The target is the sulfurtransferase TusA from Gammaproteobacteria: MTNHPERVSVQPRAGVLSADVTVDARQLPCPQPLLLMRRALRAQAPGTLLEVLATDPGSWRDFHSFARLSGTQLVRAEEREDHYCYWLRASE

The starting antibody Fv, numbered sequentially along each chain, is: VH: EVQLVQSGAEVKKPGASVKVSCKASGYTFTGSLMHWVRQAPGQGLEWIGYIHVSRGTTTYARKFQGRVTMTADTSTSTVYMELSSLRSEDTAVYYCARQEYGTPYEKFYWGQGTLVTVSS VL: DVQVTQSPSSLSASVGDRVTITCRSSQSNAILGIINYLSWYLHKPGKAPQLLIYEASNRESGVPDRFSGSGSGTDFTLTISSLQPEDFATYYCQQDRNYTLTFGQGTKVEIK

The two are predicted to dock like this:
């Protein structure tokens, strides 16, 4: 399995919900957004806030199912105009 | 409440086409798929395909490609499934089933079924 | 294409019996080892299919406690812990893979 480092960036931003890391999984078919997210999340220190961008509508149930089943905190999920955004917090 | 009401029973001759409608009422988001599933007498459930209601895009099971067409009319919240070149083995109860995609758990809601009989 | 196979094709049991139905998928369902989009349905003649279990093990609202689902990956089980007269029906497993649905061939449960 190859990493996709070009789709992962560290972009700390000030604001109400400021992600430490952004994973761009847009235009990837399910389950790829979830797989890319899990790989990126496993590389993070506890407490890191990961932002994931996706376009496949199947990502919605994948991310909610993963959070519920794994215990990973899905902080927020949004449907935007042309993509979905998911925020997950790395746990211990 | 989501309800799906299908058109009434049809009797067709071999070689004809049938068009079954499925009207959704109640709470509806644009992020849903409408599946069609049939059950022939003495047989199990068989998936035919789905239509993405708001986009109009379709995916058909391989067995039905070339014979099935699904369309949606969002102004009336109605989906249609047309099956052409009918054969006696197409005699079945046809169900529409709405899947709320884009929500957690993506549950299904079923229509009451439409009996299509193909006989000489 | 994914294939799902149920076992047995039919069974006869008495009220109060524990009934077990299995479903085997030709490919693993487990996304990240934990997500299984596999459902169990009850179907009676003249009625629409009724969802019992979703995501392999979650009971749908209003479904009695005697129904439970288990398994992951390729092997799944529906258990009815104490069969009731209203449980006479045909049971189907259904895999949902990228919204492409695959039904098992069904298991007919007959009450003795």
């Amino acid at each position: 399995m190859t990493n996709h480092p070009e789709r992962v960036s560290v972009q700390p931003r000030a604001g109400v919900l400021s992600a430490d890391v952004t994973v761009d999984a847009r235009q990837l078919p399910c389950p790829q957004p979830l797989l890319l997210m899990r790989r990126a999340l496993r590389a993070q220190a506890p407490g890191t806030l990961l932002e994931v961008l996706a376009t496949d509508p199947g990502s919605w149930r994948d991310f909610h199912s993963f959070a519920r089943l794994s215990g990973t905190q899905l902080v927020r999920a949004e449907e935007r105009e042309d993509h979905y955004c998911y925020w997950l917090r790395a746990s211990e | 409440e989501v309800q799906l009401v299908q058109s009434g029973a049809e009797v067709k001759k071999p070689g004809a086409s049938v068009k079954v409608s499925c009207k959704a009422s109640g709470y509806t988001f644009t992020g849903s798929l409408m599946h069609w599933v049939r059950q022939a007498p003495g047989q199990g459930l068989e998936w035919i395909g789905y239509i993405h209601v708001s986009r109009g895009t379709t995916t058909y099971a391989r067995k039905f490609q070339g014979r099935v067409t699904m369309t949606a009319d969002t102004s009336t919240s109605t989906v249609y499934m047309e099956l052409s070149s009918l054969r006696s083995e197409d005699t079945a109860v046809y169900y529409c089933a709405r899947q709320e995609y884009g929500t957690p758990y993506e549950k299904f809601y079923w229509g009451q079924g439409t009996l299509v009989t193909v006989s000489s | 294409d994914v294939q799902v196979t149920q076992s047995p094709s039919s069974l006869s049991a008495s009220v109060g019996d524990r009934v077990t139905i299995t479903c085997r998928s030709s490919q693993s369902n487990a996304i990240l080892g934990i997500i299984n989009y596999l459902s169990w349905y009850l179907h009676k003649p003249g009625k629409a299919p009724q969802l019992l279990i979703y995501e392999a093990s979650n009971r749908e609202s209003g479904v009695p406690d005697r129904f439970s689902g288990s398994g992951s990956g390729t092997d799944f089980t529906l258990t009815i812990s104490s069969l009731q007269p209203e449980d006479f029906a045909t049971y189907y497993c259904q895999q949902d893979r990228n919204y492409t649905l695959t039904f098992g061939q069904g298991t007919k449960v007959e009450i003795k």

All structures and effects on binding described here are computed predictions, not measurements.

Incorporating light-chain Y37R/D96I is predicted to reduce affinity sharply against the starting design, our first reference. In that design, light-chain D96 forms a salt bridge with TusA R61, while light-chain Y37 lies against the same arginine and hydrogen-bonds to D62. The candidate has no reliable pose, but removing a carboxylate and adding a positive charge beside R61 is a plausible cause.

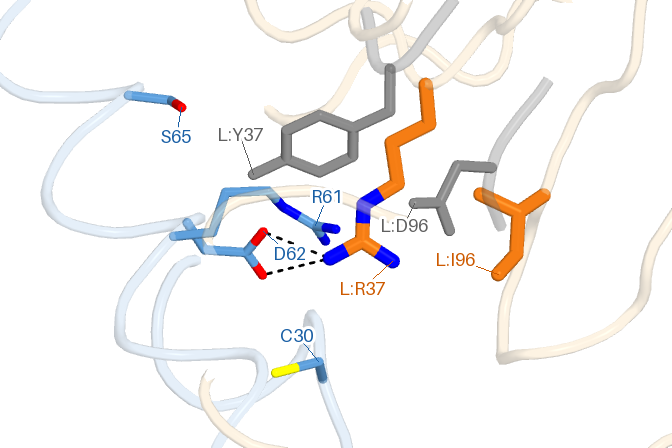
Light-chain Y37R/D96I, with old side chains in gray, new ones in orange, and TusA C30, R61, D62 and S65 in blue. In every panel, a dashed line is a polar contact in that particular model; the text follows the consensus of the predictions, so the two can differ.

With heavy-chain Y101F/G102M and light-chain L38F, predicted binding improves, and this becomes the reference. Heavy-chain G102 offers only a backbone hydrogen bond to TusA W60, whereas methionine lays a flexible side chain across W60, E79 and Y84. Heavy-chain F101 still covers TusA P57, heavy-chain P104 leaves TusA H64, and light-chain F38 makes no consistent contact. The methionine looks the likeliest contributor, though it is not tested alone.

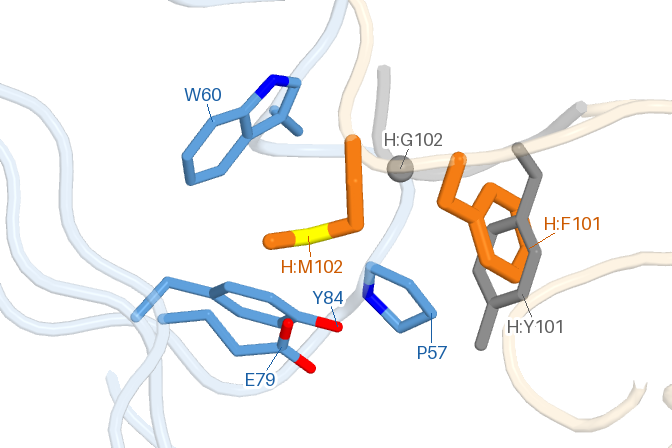
Heavy-chain Y101F/G102M with TusA P57, W60, E79 and Y84.

The light-chain CDR3 swaps Y99F/T100P weaken modelled binding. Y99 rests on TusA G58 and R61, and phenylalanine does not hold those contacts; position 100 has no lasting partner either way. Two backbone hydrogen bonds appear elsewhere, but heavy-chain M102 loses TusA Y84. Either the missing hydroxyl or a loop constrained by proline could be responsible.

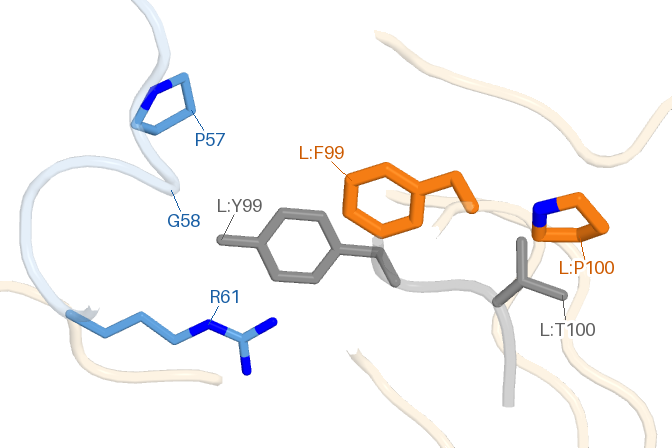
Light-chain Y99F/T100P near TusA P57, G58 and R61.

Here heavy-chain M102F with light-chain I35G greatly lowers predicted binding. In the reference, light-chain I35 sits against TusA S65, F66 and L69, a helical surface that glycine has no side chain to cover. A rigid ring may also fit poorly where the methionine meets W60. The candidate cannot be placed with confidence, so both explanations are inferences.

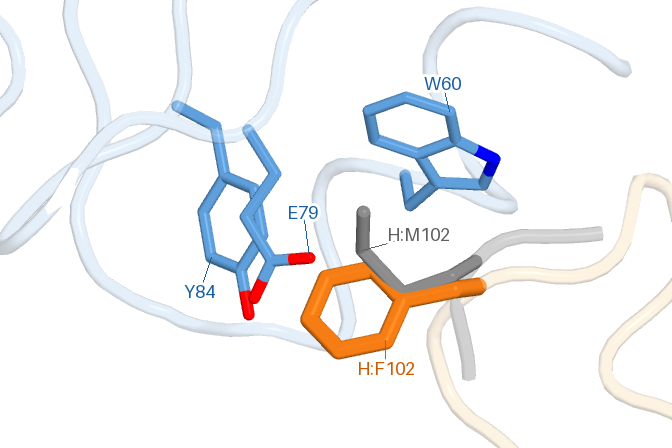
Heavy-chain M102F, laid onto the reference pose, with TusA W60, E79 and Y84.

Incorporating light-chain I35F/N98D is expected to reduce affinity severely. Again there is no dependable pose. Phenylalanine may crowd the helix around TusA F66, while aspartate adds charge where the asparagine only grazes TusA C30 and R61. Both shrinking and enlarging light-chain I35 now accompany large losses, suggesting a close fit, although each comes with another swap.

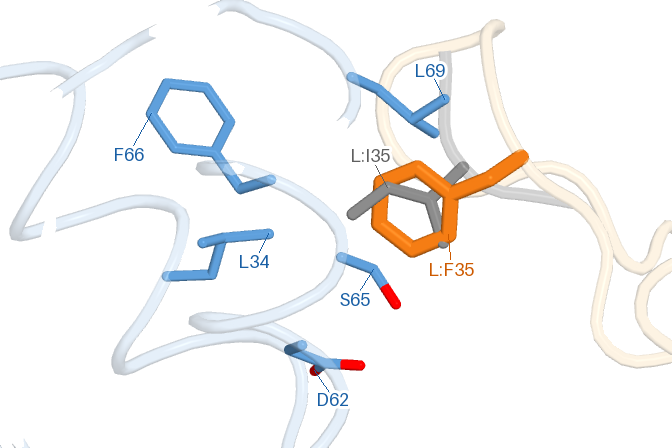
Light-chain I35F among TusA L34, D62, S65, F66 and L69.

With heavy-chain Q99E and light-chain N98R/Y99F, computed binding weakens greatly. All three original residues lie near TusA R61, though only the tyrosine touches it firmly. The new arginine may repel R61, and the glutamate evidently does not rescue the combination, but no trustworthy pose is available to check the geometry.

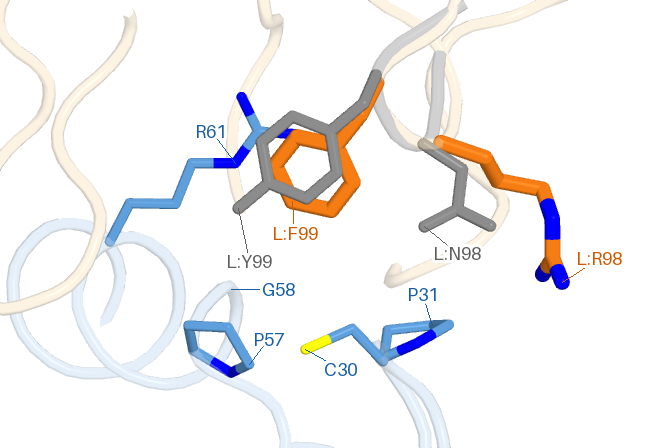
Light-chain N98R/Y99F, laid onto the reference pose, with TusA C30, P31, P57, G58 and R61.

A swap in each CDR3, heavy-chain K107S and light-chain N98I, strengthens predicted binding, and both are carried forward. Isoleucine replaces a glancing polar contact with nonpolar packing on TusA P31. Heavy-chain F101 now also reaches TusA G58 and R61, and light-chain Y99 hydrogen-bonds to TusA D56, so the neighbouring loops seem better seated. Heavy-chain position 107 makes no persistent contact, but losing its charge could matter indirectly.

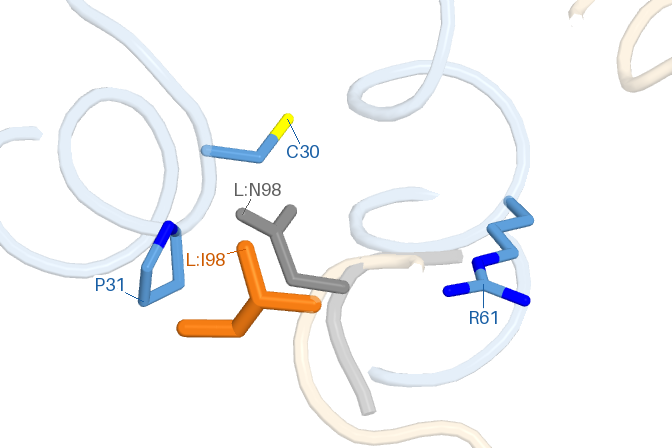
Light-chain N98I beside TusA C30, P31 and R61.

Here heavy-chain H52N with light-chain A30E raises modelled binding, giving a new reference. The histidine in heavy-chain CDR2 lies against TusA P57, which the asparagine merely brushes, and neither residue at light-chain position 30 engages the target consistently. The contacts do not explain this gain.

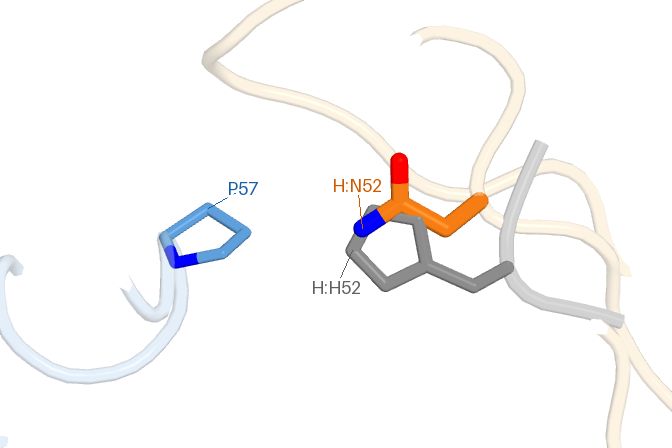
Heavy-chain H52N next to TusA P57.

Incorporating heavy-chain T30V and light-chain I31F, one in each CDR1, is predicted to cut affinity substantially. Valine matches threonine's shape but lacks the hydroxyl that bonds to TusA E79. Phenylalanine keeps the isoleucine's contact with TusA P31, yet light-chain Y37 loses its hydrogen bond to the TusA R61 backbone, perhaps displaced by the added bulk. Either lost bond could contribute.

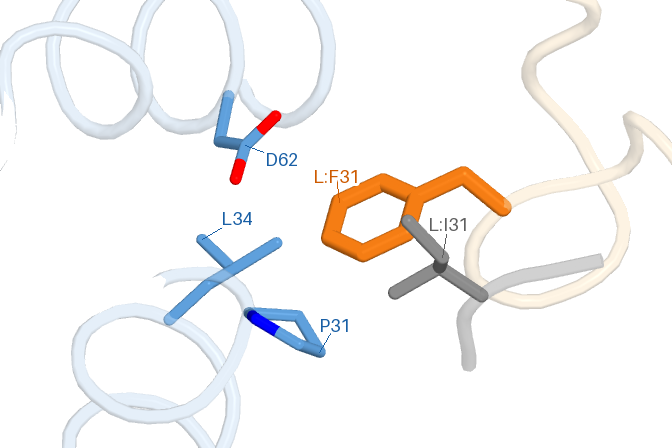
Light-chain I31F with TusA P31, L34 and D62.

With heavy-chain F101Y/M102F, predicted binding weakens markedly. The tyrosine keeps TusA P57 but gives up G58 and R61, and light-chain Y99 loses its hold on TusA D56. Heavy-chain F102 touches the same three residues as methionine, yet both candidates carrying it fare badly. Reaching the same partners may not mean fitting them equally well.

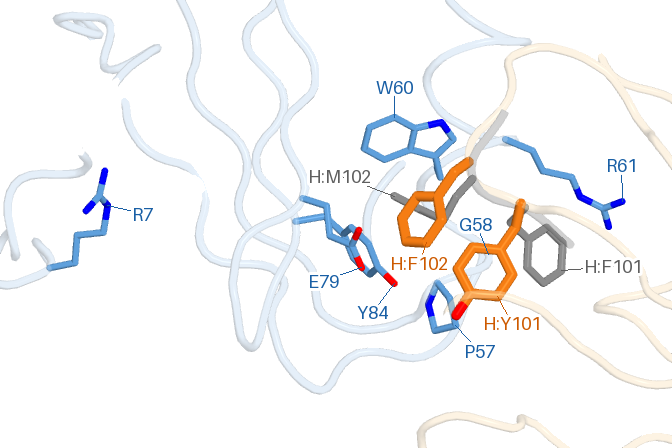
Heavy-chain F101Y/M102F with TusA R7, P57, G58, W60, R61, E79 and Y84.

The CDR1 swaps heavy-chain T30R/G31A and light-chain L32I greatly weaken computed binding. Arginine turns the hydrogen bond with TusA E79 into a salt bridge, and alanine meets TusA P57 and Y84 more fully than glycine. Isoleucine retains leucine's partners, TusA L34, L35, R38 and F66, and adds a backbone hydrogen bond to R38. These apparently favorable contacts leave the loss unexplained.

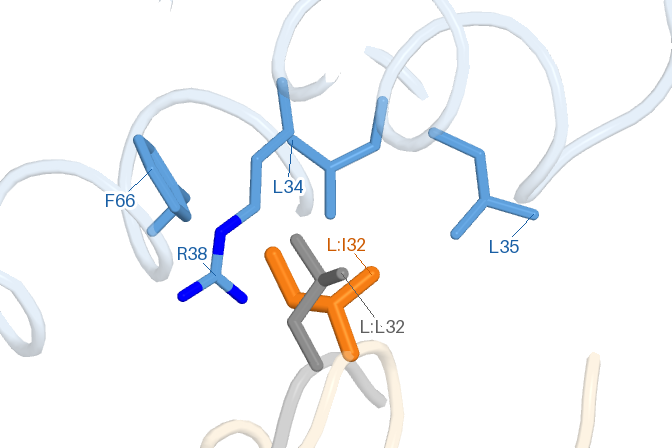
Light-chain L32I against TusA L34, L35, R38 and F66.

Here heavy-chain F101P with light-chain D96H lowers expected binding steeply. Proline removes the aromatic ring spanning TusA P57, G58 and R61 and restricts the backbone, while histidine removes a negative charge paired with R61. No convincing pose emerges, as with the earlier candidate lacking light-chain D96, which is consistent with that salt bridge being important.

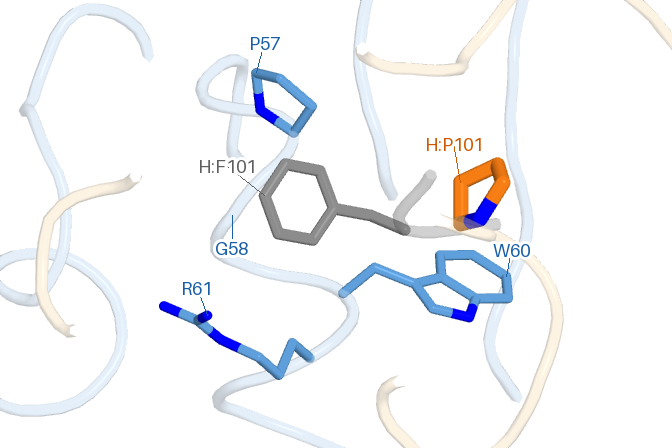
Heavy-chain F101P with TusA P57, G58, W60 and R61.

Incorporating heavy-chain T28R and light-chain L32W is predicted to reduce affinity considerably. Tryptophan keeps TusA L34 and L35 but trades R38 and F66 for P31, which light-chain I31 no longer contacts. The indole may be too large for the leucine's site between the helices. Heavy-chain position 28 has no regular partner before or after.

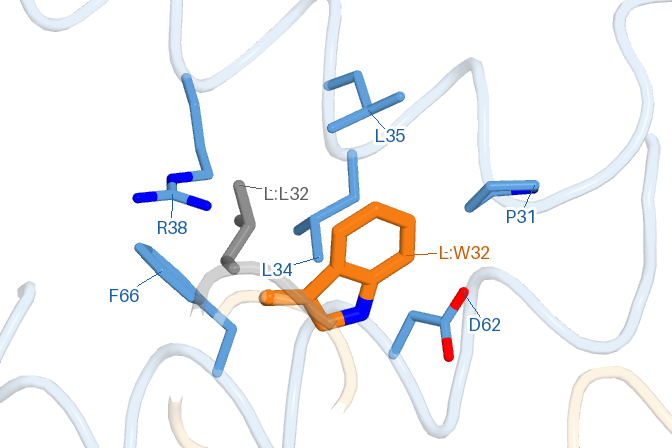
Light-chain L32W among TusA P31, L34, L35, R38, D62 and F66.

With heavy-chain N52R and light-chain L32V/Y99F, modelled binding falls a long way. Arginine gains packing on TusA P57, a salt bridge to E79 and a hydrogen bond to Y84, but the pose shifts. The shorter valine misses TusA L35, light-chain F99 cannot hydrogen-bond to TusA D56, and heavy-chain F101 leaves TusA G58 and R61. These losses apparently outweigh the new contacts.

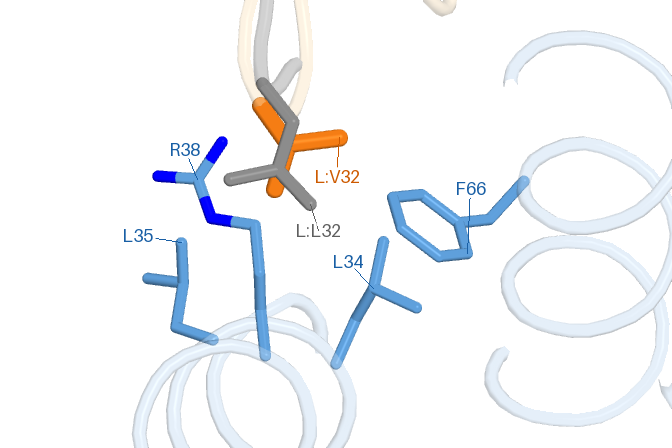
Light-chain L32V with TusA L34, L35, R38 and F66.

The CDR3 pair heavy-chain E106D and light-chain I98S weakens predicted binding. Aspartate preserves the salt bridge with TusA R61 but, one methylene shorter, loses the packing against it. Light-chain I98 only skims TusA C30 and P31 in this reference, as does serine. However, the contacts that heavy-chain F101 and light-chain Y99 gained alongside N98I disappear, hinting that isoleucine helps position its neighbours.

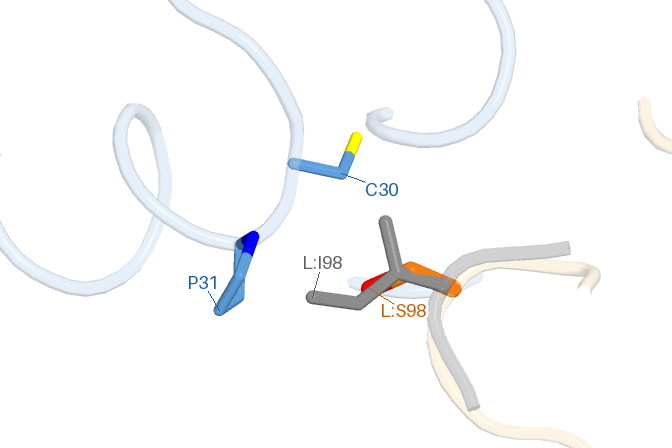
Light-chain I98S beside TusA C30 and P31.

Here light-chain Y37D/N58F lowers computed binding drastically, and the antibody docks differently. Aspartate abandons the tyrosine's partners, TusA R61 and D62, for salt bridges with R38 and R42. Light-chain position 58, in CDR2, moves from the edge of TusA R68 onto P31 and L35. Together with the Y37R candidate, this suggests that the tyrosine helps fix the original orientation.

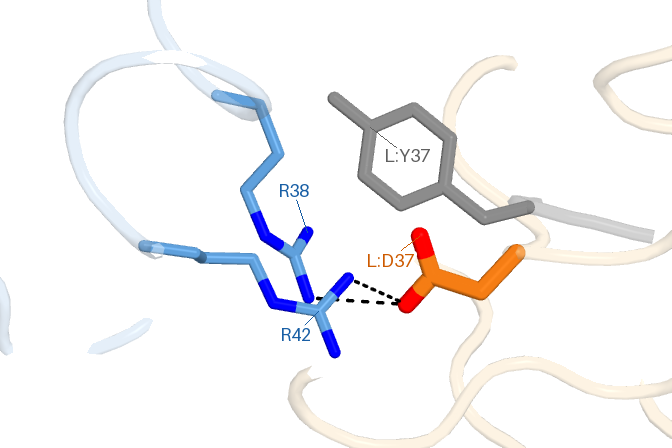
Light-chain Y37D, with the old binder laid onto the new pose, near TusA R38 and R42.

The best design overall carries heavy-chain H52N/Y101F/G102M/K107S and light-chain A30E/L38F/N98I. It is predicted to bind far better than the start, with moderate confidence in its interface: VH: EVQLVQSGAEVKKPGASVKVSCKASGYTFTGSLMHWVRQAPGQGLEWIGYINVSRGTTTYARKFQGRVTMTADTSTSTVYMELSSLRSEDTAVYYCARQEFMTPYESFYWGQGTLVTVSS VL: DVQVTQSPSSLSASVGDRVTITCRSSQSNEILGIINYFSWYLHKPGKAPQLLIYEASNRESGVPDRFSGSGSGTDFTLTISSLQPEDFATYYCQQDRIYTLTFGQGTKVEIK

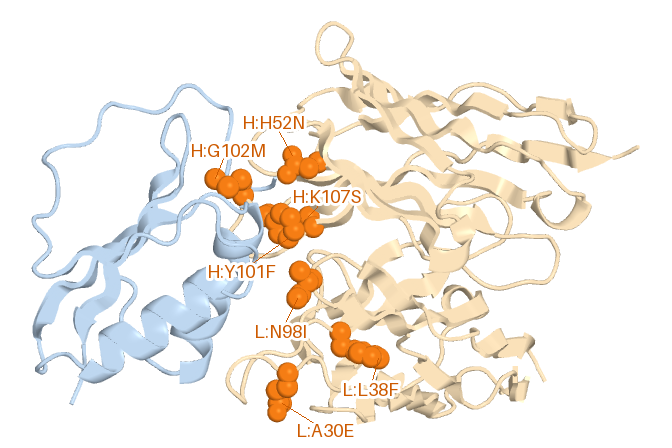
The final complex, with TusA in pale blue, the antibody in pale orange and side chains that differ from the start as orange spheres.

The predictions favor a binder that surrounds TusA R61 with carboxylates and rings: heavy-chain E106 and light-chain D96 for charge, heavy-chain F101 for packing, and light-chain Y37 for packing and hydrogen bonds that extend to TusA D62. They favor flexible methionine at heavy-chain 102 against TusA W60, E79 and Y84. Medium aliphatic side chains suit light-chain 31, 32, 34 and 35, covering TusA P31 and the helical surface around L34 and F66, with isoleucine nearby at light-chain 98. Polar contacts complete the interface: the light-chain Y99 hydroxyl to TusA D56, heavy-chain T30 to TusA E79, and light-chain E55 to TusA S65 and R68.

Because the swaps come in groups, each preference is an inference. Still, the predictions argue against adding positive charge or removing acids near TusA R61, replacing the light-chain tyrosines at 37 and 99, and either trimming the aliphatic contacts or substituting aromatic rings for them.